Interviewer: This site on a polyketide cyclase from Actinomycetota mixes oily leucines and methionines with charged side chains and strand backbone. How does a 75-residue minibinder cover the grease while satisfying the polar groups?

The target is: MARYTITFRTPRAPHDAFSYMADLRNFAAWDPGVKRVTQVEGSGGGPLAKFDVVVATGSREMMLRYVTRQYQEPRLVVIEARSRMLTSIDRISIDDDPGFGSLITYDAELRLNGPLQIVDCLLKPMFMRIGDRAARGLIGALDGAAVAS

The starting binder is: DYNYSFRGDRGNDYYYTAKDGPGLRRGVEIGAAVILAIAEALRRRARSGGVSDRERRDLLEMARQLTVIALIALQ

Modelled complex:
């Protein structure tokens, strides 16, 4: 299992940041690995929202159906893709950041299912690199800033 | 550990501690090479006799997903 967690600040208000994150049609705008997103249920973010997300490199691609599992506007959205081969869970938590906007925690989990579990440890360095690229894109899209120590 | 830095609104630099650098890049390259080798082995098994149509489809889909993940990580 590989897990990537980042916390950052955005000047967007919690409801605005939540609406952006819960609407996976925005995913292609900030994650360079995402080629396109098609909404298959709902309109934008929502407790019933489902999205087909195409992840691609060159001429190779795969499609994952993401299903909203928790939707607690504007504080928490949990979105999961499960196939026979892998499970991806994204947990987005949003808190007030008084005087600035919002504090966003993005917690991404990826694991291989079934017989592929044997090589699941090989995901860790790869998912870190994929996560770093996606996080840079997300922070840019939300005009984000790192949290001060 | 993750390492990520950018300049904050107050002029501060922040870090996520990660092993970002030659060690992480080498780990990605080795992991991706092993994953791609496994994907090829799955494709060879799918072409072999003695697998059902369902087993063949499963093996090929596993190989496809492993290949996409490894190649994206290598970009």
């Amino acid at each position: 299992m590989a897990r990537y967690t980042i916390t950052f600040r955005t000047p967007r208000a919690p409801h605005d940041a939540f609406s952006y994150m819960a609407d996976l049609r925005n995913f292609a705008a900030w994650d360079p690995g995402v080629k396109r997103v098609t909404q298959v249920e709902g309109s934008g973010g929502g407790p019933l929202a489902k999205f087909d997300v195409v992840v691609a490199t060159g001429s190779r691609e795969m499609m994952l159906r993401y299903v909203t599992r928790q939707y607690q506007e504007p504080r928490l959205v949990v979105i999961e893709a499960r196939s026979r081969m892998l499970t991806s869970i994204d947990r987005i938590s949003i808190d007030d950041d008084p005087g600035f906007g919002s504090l966003i925690t993005y917690d991404a989990e990826l694991r291989l299912n079934g017989p592929l579990q044997i090589v699941d440890c090989l995901l860790k360095p790869m998912f870190m690199r994929i996560g770093d690229r996606a996080a840079r894109g997300l922070i840019g899209a939300l005009d984000g800033a790192a949290v001060a120590s | 550990d993750y390492n990520y830095s950018f300049r904050g609104d107050r002029g501060n630099d922040y870090y996520y501690t990660a092993k970002d650098g030659p060690g992480l890049r080498r780990g990605v390259e080795i992991g991706a090479a092993v994953i791609l080798a496994i994907a090829e082995a799955l494709r060879r098994r799918a072409r072999s006799g003695g697998v059902s149509d369902r087993e063949r489809r499963d093996l090929l889909e596993m190989a496809r997903q492993l290949t996409v993940i490894a190649l994206i990580a290598l970009q």

Designer: It begins with two helices against the largely hydrophobic surface and its strands alongside. Every structure and outcome here is computed, not measured. Each trial is compared with the parent, meaning the best design so far.

Interviewer: How is predicted binding affected by the binder swap Thr67Tyr?

Designer: Negatively. Thr67, in the second helix, rests against the target's Arg60. With tyrosine there is no reliable placement for the binder, perhaps because the ring needs more room.

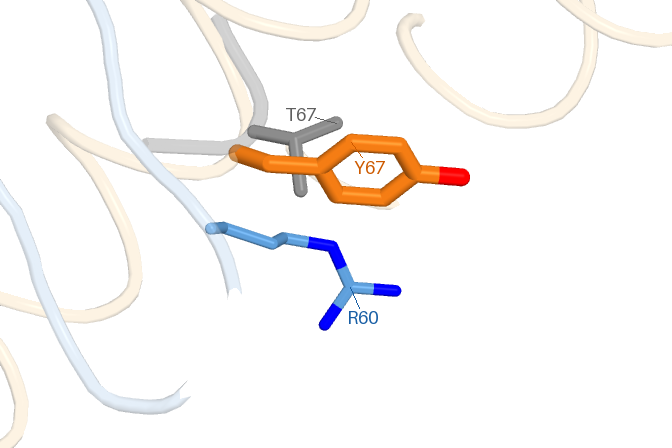
Thr67Tyr beside target Arg60, with the old side chain gray, the new one orange and the target residue blue. Throughout, dashed lines are the polar contacts of just the one model drawn; the text counts only contacts that most of the models share.

Interviewer: Would Asp9Ile+Ala73Trp bind any differently from the parent?

Designer: Yes, far more weakly, by prediction. Loop residue Asp9 has no lasting contact, while Ala73 in the second helix sits against the target's Met126 and Ile130. The variant has no dependable pose. I suspect tryptophan crowds that patch, though the swaps aren't separated.

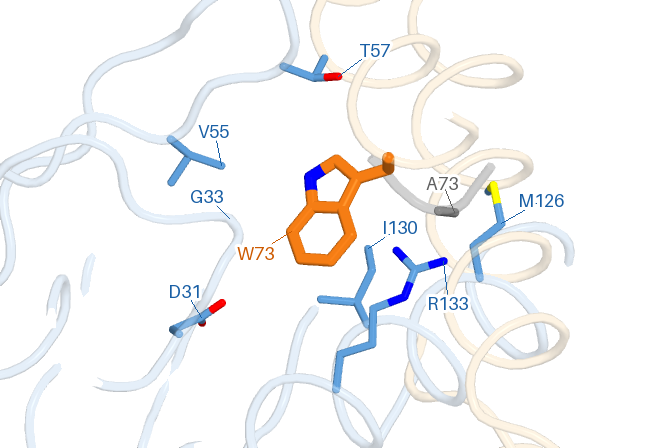
Ala73Trp overlaid on the parent's pose, near target Met126, Ile130 and Arg133.

Interviewer: Does Tyr16Ala+Gly27Phe strengthen binding?

Designer: No, modelled binding gets much weaker and the pose becomes uncertain. Tyr16 in the second strand covers the target's Ile6, and Gly27 in the first helix grazes its Pro125. Removing one ring could cost packing, and adding the other could cause crowding.

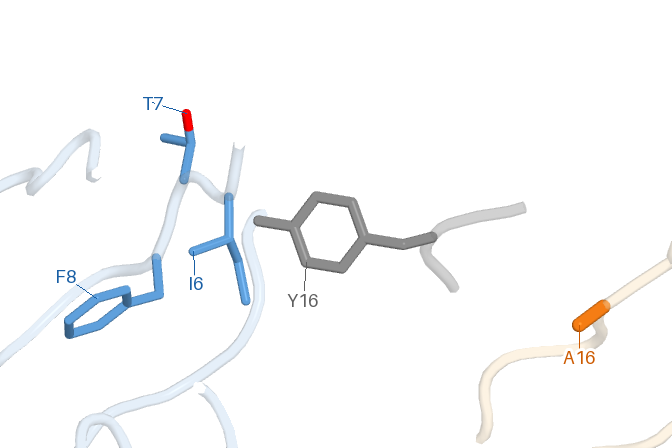
Tyr16Ala overlaid on the parent's pose, with target Ile6, Thr7 and Phe8.

Interviewer: Is Arg10Ile an upgrade?

Designer: No, more of a predicted sidegrade. The binder shifts, but neither side chain at this loop position keeps contact with the target. The starting design remains the parent.

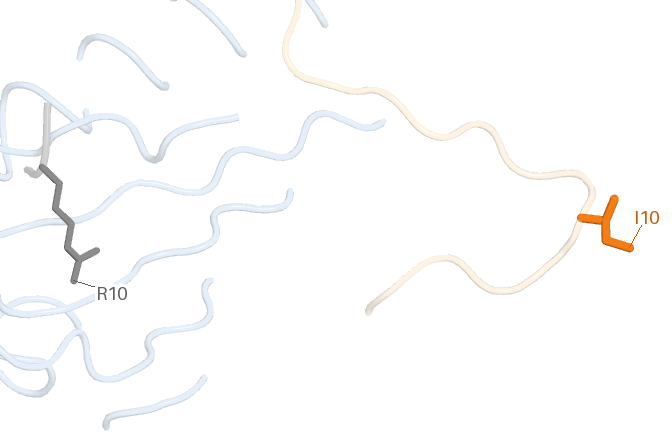
Arg10Ile, with the old binder laid onto the new pose and no target residue near enough to draw.

Interviewer: What does Tyr2Phe+Ile35Tyr do to binding?

Designer: It weakens it sharply in the prediction. Tyr2 in the first strand touches the target's Met128, and Ile35 in the first helix meets its Leu122 and Met126. One position loses a hydroxyl while the other gains a hydroxyl and a ring. Without a trustworthy pose, I can't assign the damage.

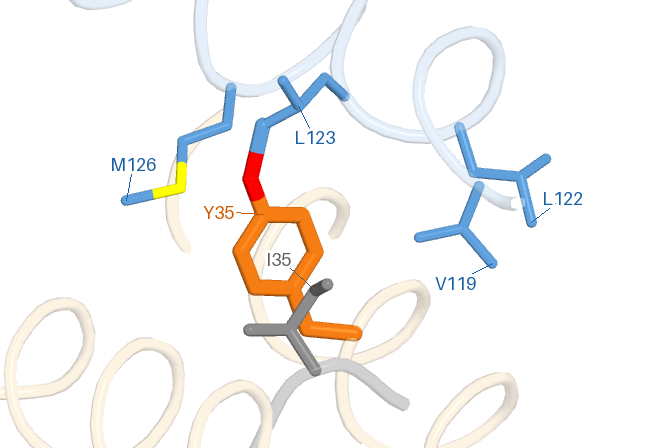
Ile35Tyr among target Val119, Leu122, Leu123 and Met126.

Interviewer: Would Ile35Phe alone change how it binds?

Designer: Yes, it is predicted to bind far more strongly, and this becomes the parent. Phe35 keeps the target's Leu122 and Met126 and also reaches Leu112, Val119 and Leu123. The pose shifts, bringing binder Tyr15 onto target Ile6 and Ile139, while binder Ile38 and Leu66 lose some packing. A nonpolar ring seems to fill this oily patch well. Tyrosine's hydroxyl may be costly to bury there, although that variant also changes position 2.

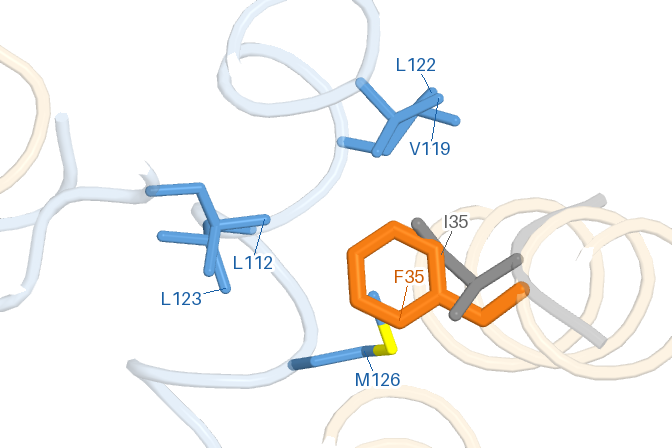
Ile35Phe with target Leu112, Val119, Leu122, Leu123 and Met126.

Interviewer: Does Gly23Pro+Arg64Gln tighten binding?

Designer: Yes, computed binding is much stronger, and both swaps carry forward. Gly23 has no stable contact, whereas Pro23 lies against the target's Pro125, Met128 and Arg129 and may stiffen its own loop. In the second helix, position 64 trades packing against target Glu61 and Met62 for a hydrogen bond to the Glu61 backbone. The binder moves again, with its Phe6 and Tyr14 replacing Tyr15 on target Ile139. This trial alone can't divide the credit.

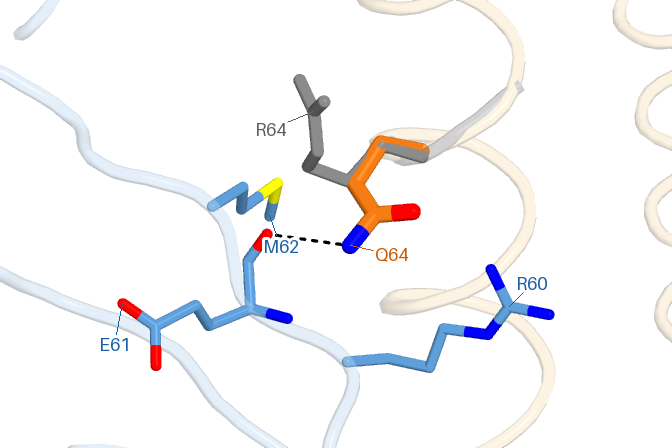
Arg64Gln beside target Arg60, Glu61 and Met62.

Interviewer: Is Phe6Trp+Asp58Tyr an upgrade?

Designer: No, a large predicted downgrade. In the first strand, Trp6 retains the target's Arg136 and Ile139 and adds Ala135. In the second helix, Tyr58 touches target Arg84, Met85 and Pro115 but gives up aspartate's salt bridge to Arg84. Binder Lys19 also loses its backbone hydrogen bond to target Thr5. The added packing apparently can't repay those polar losses.

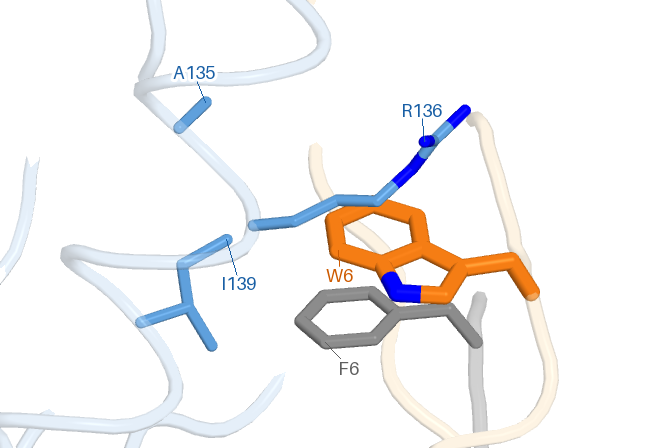
Phe6Trp with target Ala135, Arg136 and Ile139.

Interviewer: How is binding affected by Asp58Ala?

Designer: Very negatively, in the model. Alanine only brushes the target's Arg84 and Met85, and the salt bridge is gone. Further off, binder Tyr16 and Asp20 lose polar links to target Asp132 and Lys124, respectively. Both replacements at 58 remove the negative charge, which suggests that it matters.

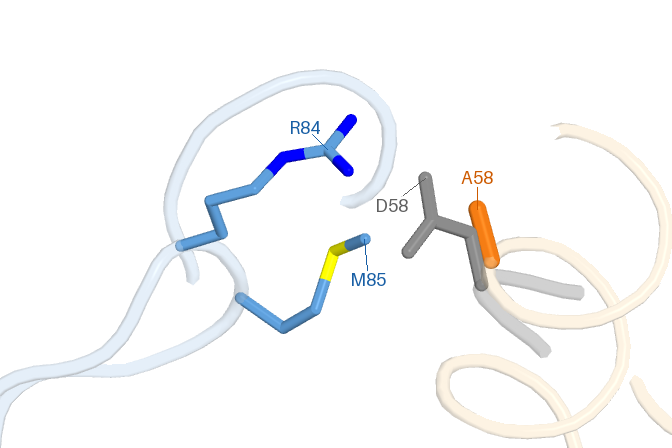
Asp58Ala beside target Arg84 and Met85.

Interviewer: Would Ala70Leu+Ile72Pro bind any differently?

Designer: Yes, the expected binding is far weaker, with no settled pose. In the parent's second helix, Ala70 skims the target's Met126, while Ile72 contacts its Ala56, Thr57 and Ile130 and makes a backbone hydrogen bond to its Arg133. Proline may distort the helix, and leucine may not fit.

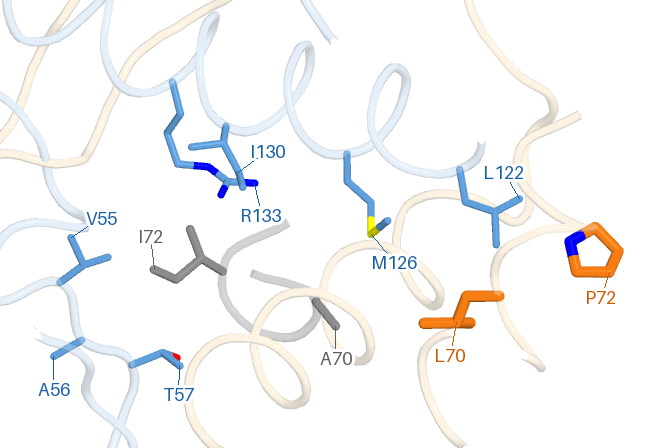
Ala70Leu+Ile72Pro overlaid on the parent's pose, near target Thr57, Met126, Ile130 and Arg133.

Interviewer: Does Tyr14Ile+Ile72Trp strengthen binding?

Designer: No, predicted binding gets weaker. In the second strand, Ile14 keeps the target's Ile139 and Gly144 but lacks tyrosine's reach to Gly140 and Asp143. Trp72 holds target Ile130 and Arg133, exchanging Ala56 and Thr57 for Asp31, Gly33 and Val55. Either swap could be responsible.

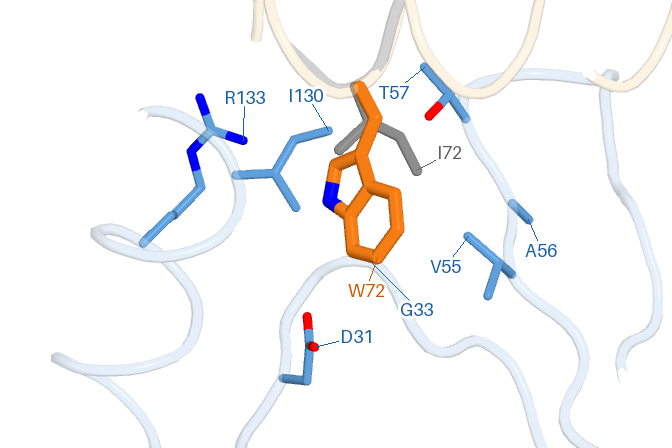
Ile72Trp among target Asp31, Gly33, Val55, Thr57 and Ile130.

Interviewer: Is Ala73Leu a step up?

Designer: No, a long step down in the predictions. Alanine fits against the target's Met126 and Ile130, but with leucine the binder can't be placed reliably. Leucine suits those neighbours chemically, so size is the likely problem.

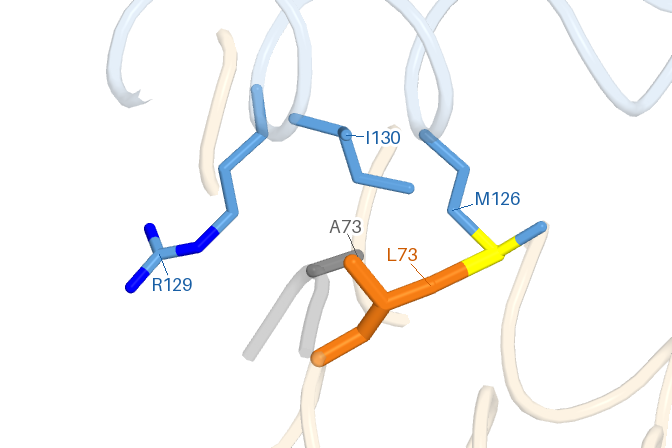
Ala73Leu with target Met126, Arg129 and Ile130.

Interviewer: How does Gln64Arg affect binding?

Designer: It doesn't, really, as computed, so Gln64 stays. Restoring arginine replaces the hydrogen bond to the target's Glu61 backbone with packing against that residue. Since undoing this swap changes so little, Pro23 probably supplies the earlier pair's gain.

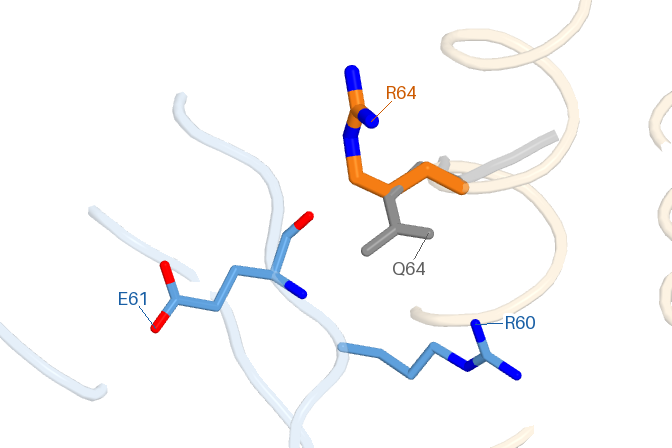
Gln64Arg beside target Arg60 and Glu61.

Interviewer: Would Gly31Trp make a difference?

Designer: Yes, much weaker modelled binding. Gly31 in the first helix lies just within reach of the target's Leu122 and Met126. Tryptophan contacts target Leu122 and Pro125, but binder Tyr16 loses its hydrogen bond to target Asp132, and binder Pro23 leaves target Arg129. Despite some new contacts elsewhere, the ring may act as a wedge.

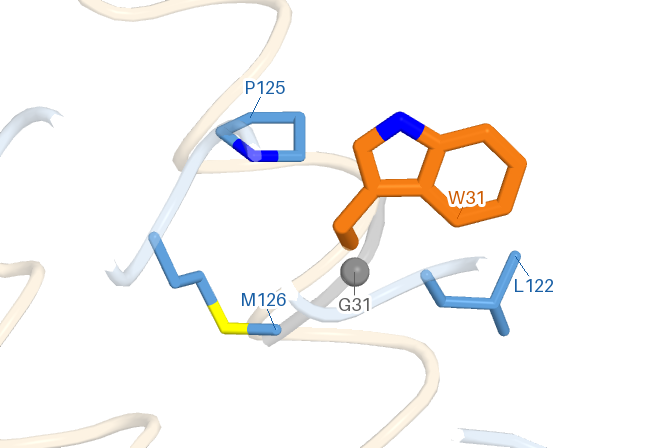
Gly31Trp with target Leu122, Pro125 and Met126.

Interviewer: Does Ala73Lys make binding stronger?

Designer: No, it is predicted to be far weaker, and no convincing pose emerges. Lysine would put a long, charged chain where a methyl group meets the target's Met126 and Ile130. Alongside leucine and tryptophan, that points to very limited space.

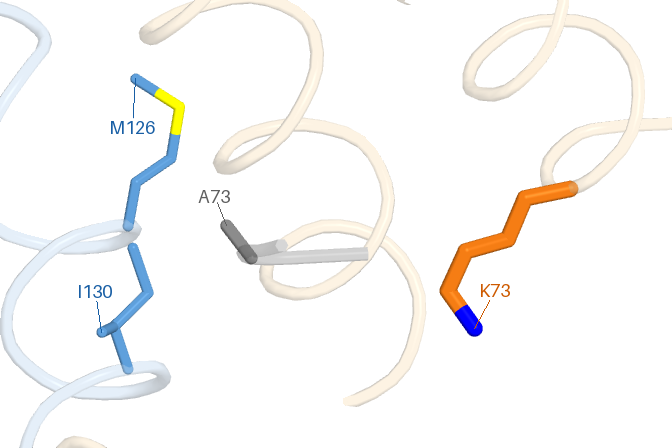
Ala73Lys overlaid on the parent's pose, with target Met126 and Ile130.

Interviewer: Is Gly21Pro+Ile72Gln an upgrade?

Designer: No, a major computed downgrade that leaves the pose in doubt. Gly21 lightly touches the target's Met128, and proline may restrict that binder loop unfavorably. Gln72 would bring a polar amide where isoleucine meets target Ile130. Either could contribute.

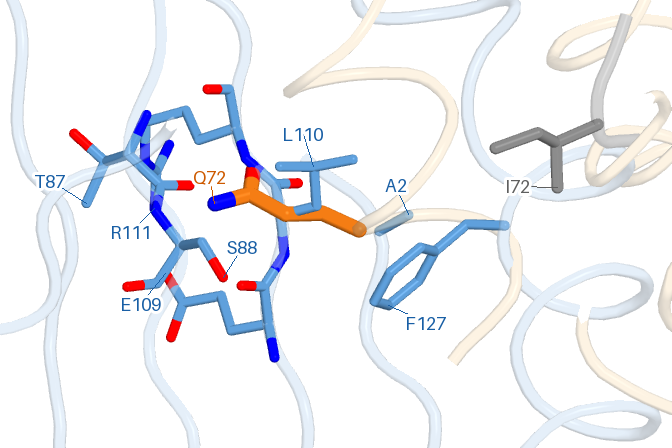
Ile72Gln overlaid on the parent's pose, with target residues including Thr87, Leu110 and Phe127.

Interviewer: What happens to binding with Val34Arg?

Designer: It drops steeply in the prediction. Both side chains at this first-helix position touch the target's Leu122, but binder Phe6 loses target Arg136, and binder Tyr14 loses target Ile139 and Gly140. A charge may suit that oily spot poorly, though the local contact doesn't explain the distant losses.

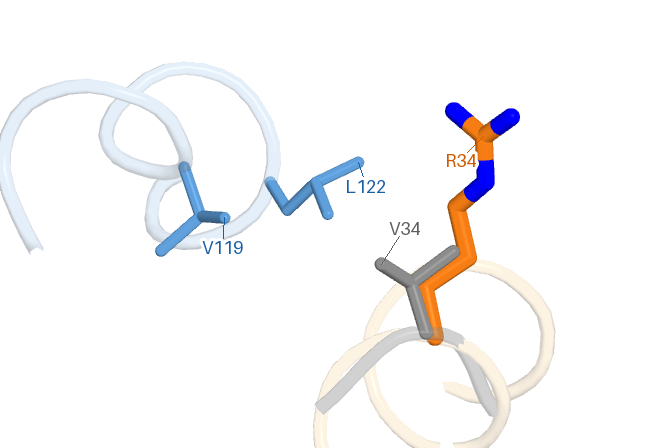
Val34Arg beside target Val119 and Leu122.

Interviewer: Would Leu24Ser+Ile72Leu bind differently from the parent?

Designer: Yes, more strongly by prediction, and both swaps are kept. Loop residue Leu24 has no persistent contact, while serine just reaches the target's Pro125. Leu72 loses target Ala56 but retains Thr57, Ile130 and the backbone hydrogen bond to Arg133. Binder Tyr16 gains a hydrogen bond to target Arg136, and binder Val28 meets target Met126. The interface may seat better, but neither swap is isolated.

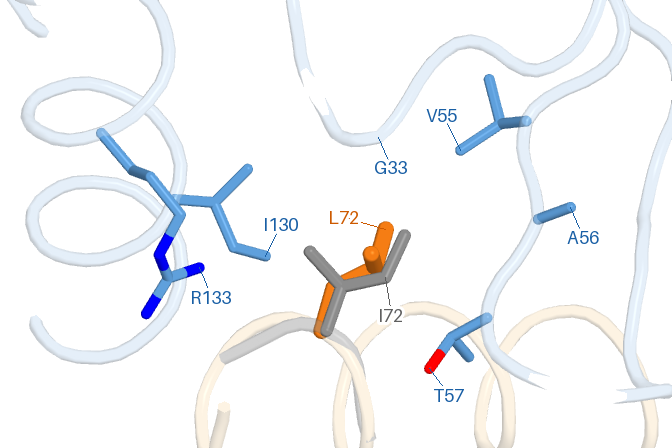
Ile72Leu among target Ala56, Thr57, Ile130 and Arg133.

Interviewer: Which design comes out best overall?

Designer: The one carrying Gly23Pro+Leu24Ser+Ile35Phe+Arg64Gln+Ile72Leu. It ranks far above the start, with a confidently predicted interface.

Its sequence is: DYNYSFRGDRGNDYYYTAKDGPPSRRGVEIGAAVFLAIAEALRRRARSGGVSDRERRDLLEMAQQLTVIALLALQ

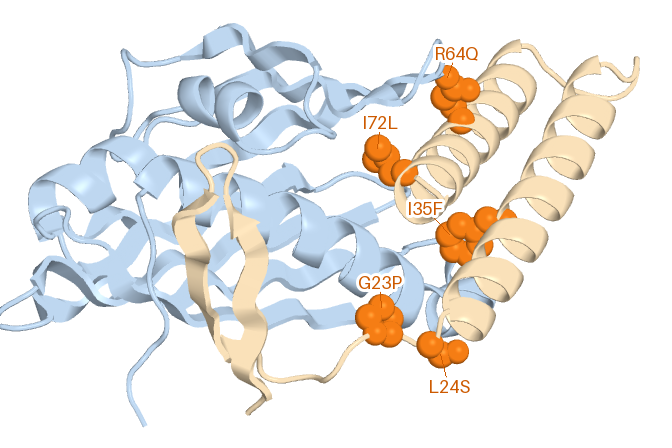
The final complex, with the target pale blue, the binder pale orange and side chains that differ from the start as orange spheres.

Interviewer: So what does this target want from a binder?

Designer: The predictions favor closely fitted nonpolar side chains: phenylalanine at binder position 35 against the target's patch around Leu123 and Met126, proline at 23 against its Pro125 and Met128, valine at 34 on its Leu122, and leucine or isoleucine at 72 beside its Ile130.

Around that core, they favor aspartate at 58 to pair with target Arg84. The best model also lays binder Phe6, Tyr14 and Tyr16 around target Ile139, with backbone hydrogen bonds from binder Thr17 and Lys19 to target Thr7 and Thr5. Binder positions 10 and 64 tolerate the alternatives tried.

They disfavor added bulk at binder Gly31, Thr67 and Ala73, arginine at 34 and loss of the charge at 58. Proline, glutamine and tryptophan at 72 look risky too, though each appears only with another swap. A larger side chain seems to help only where the target has room for it.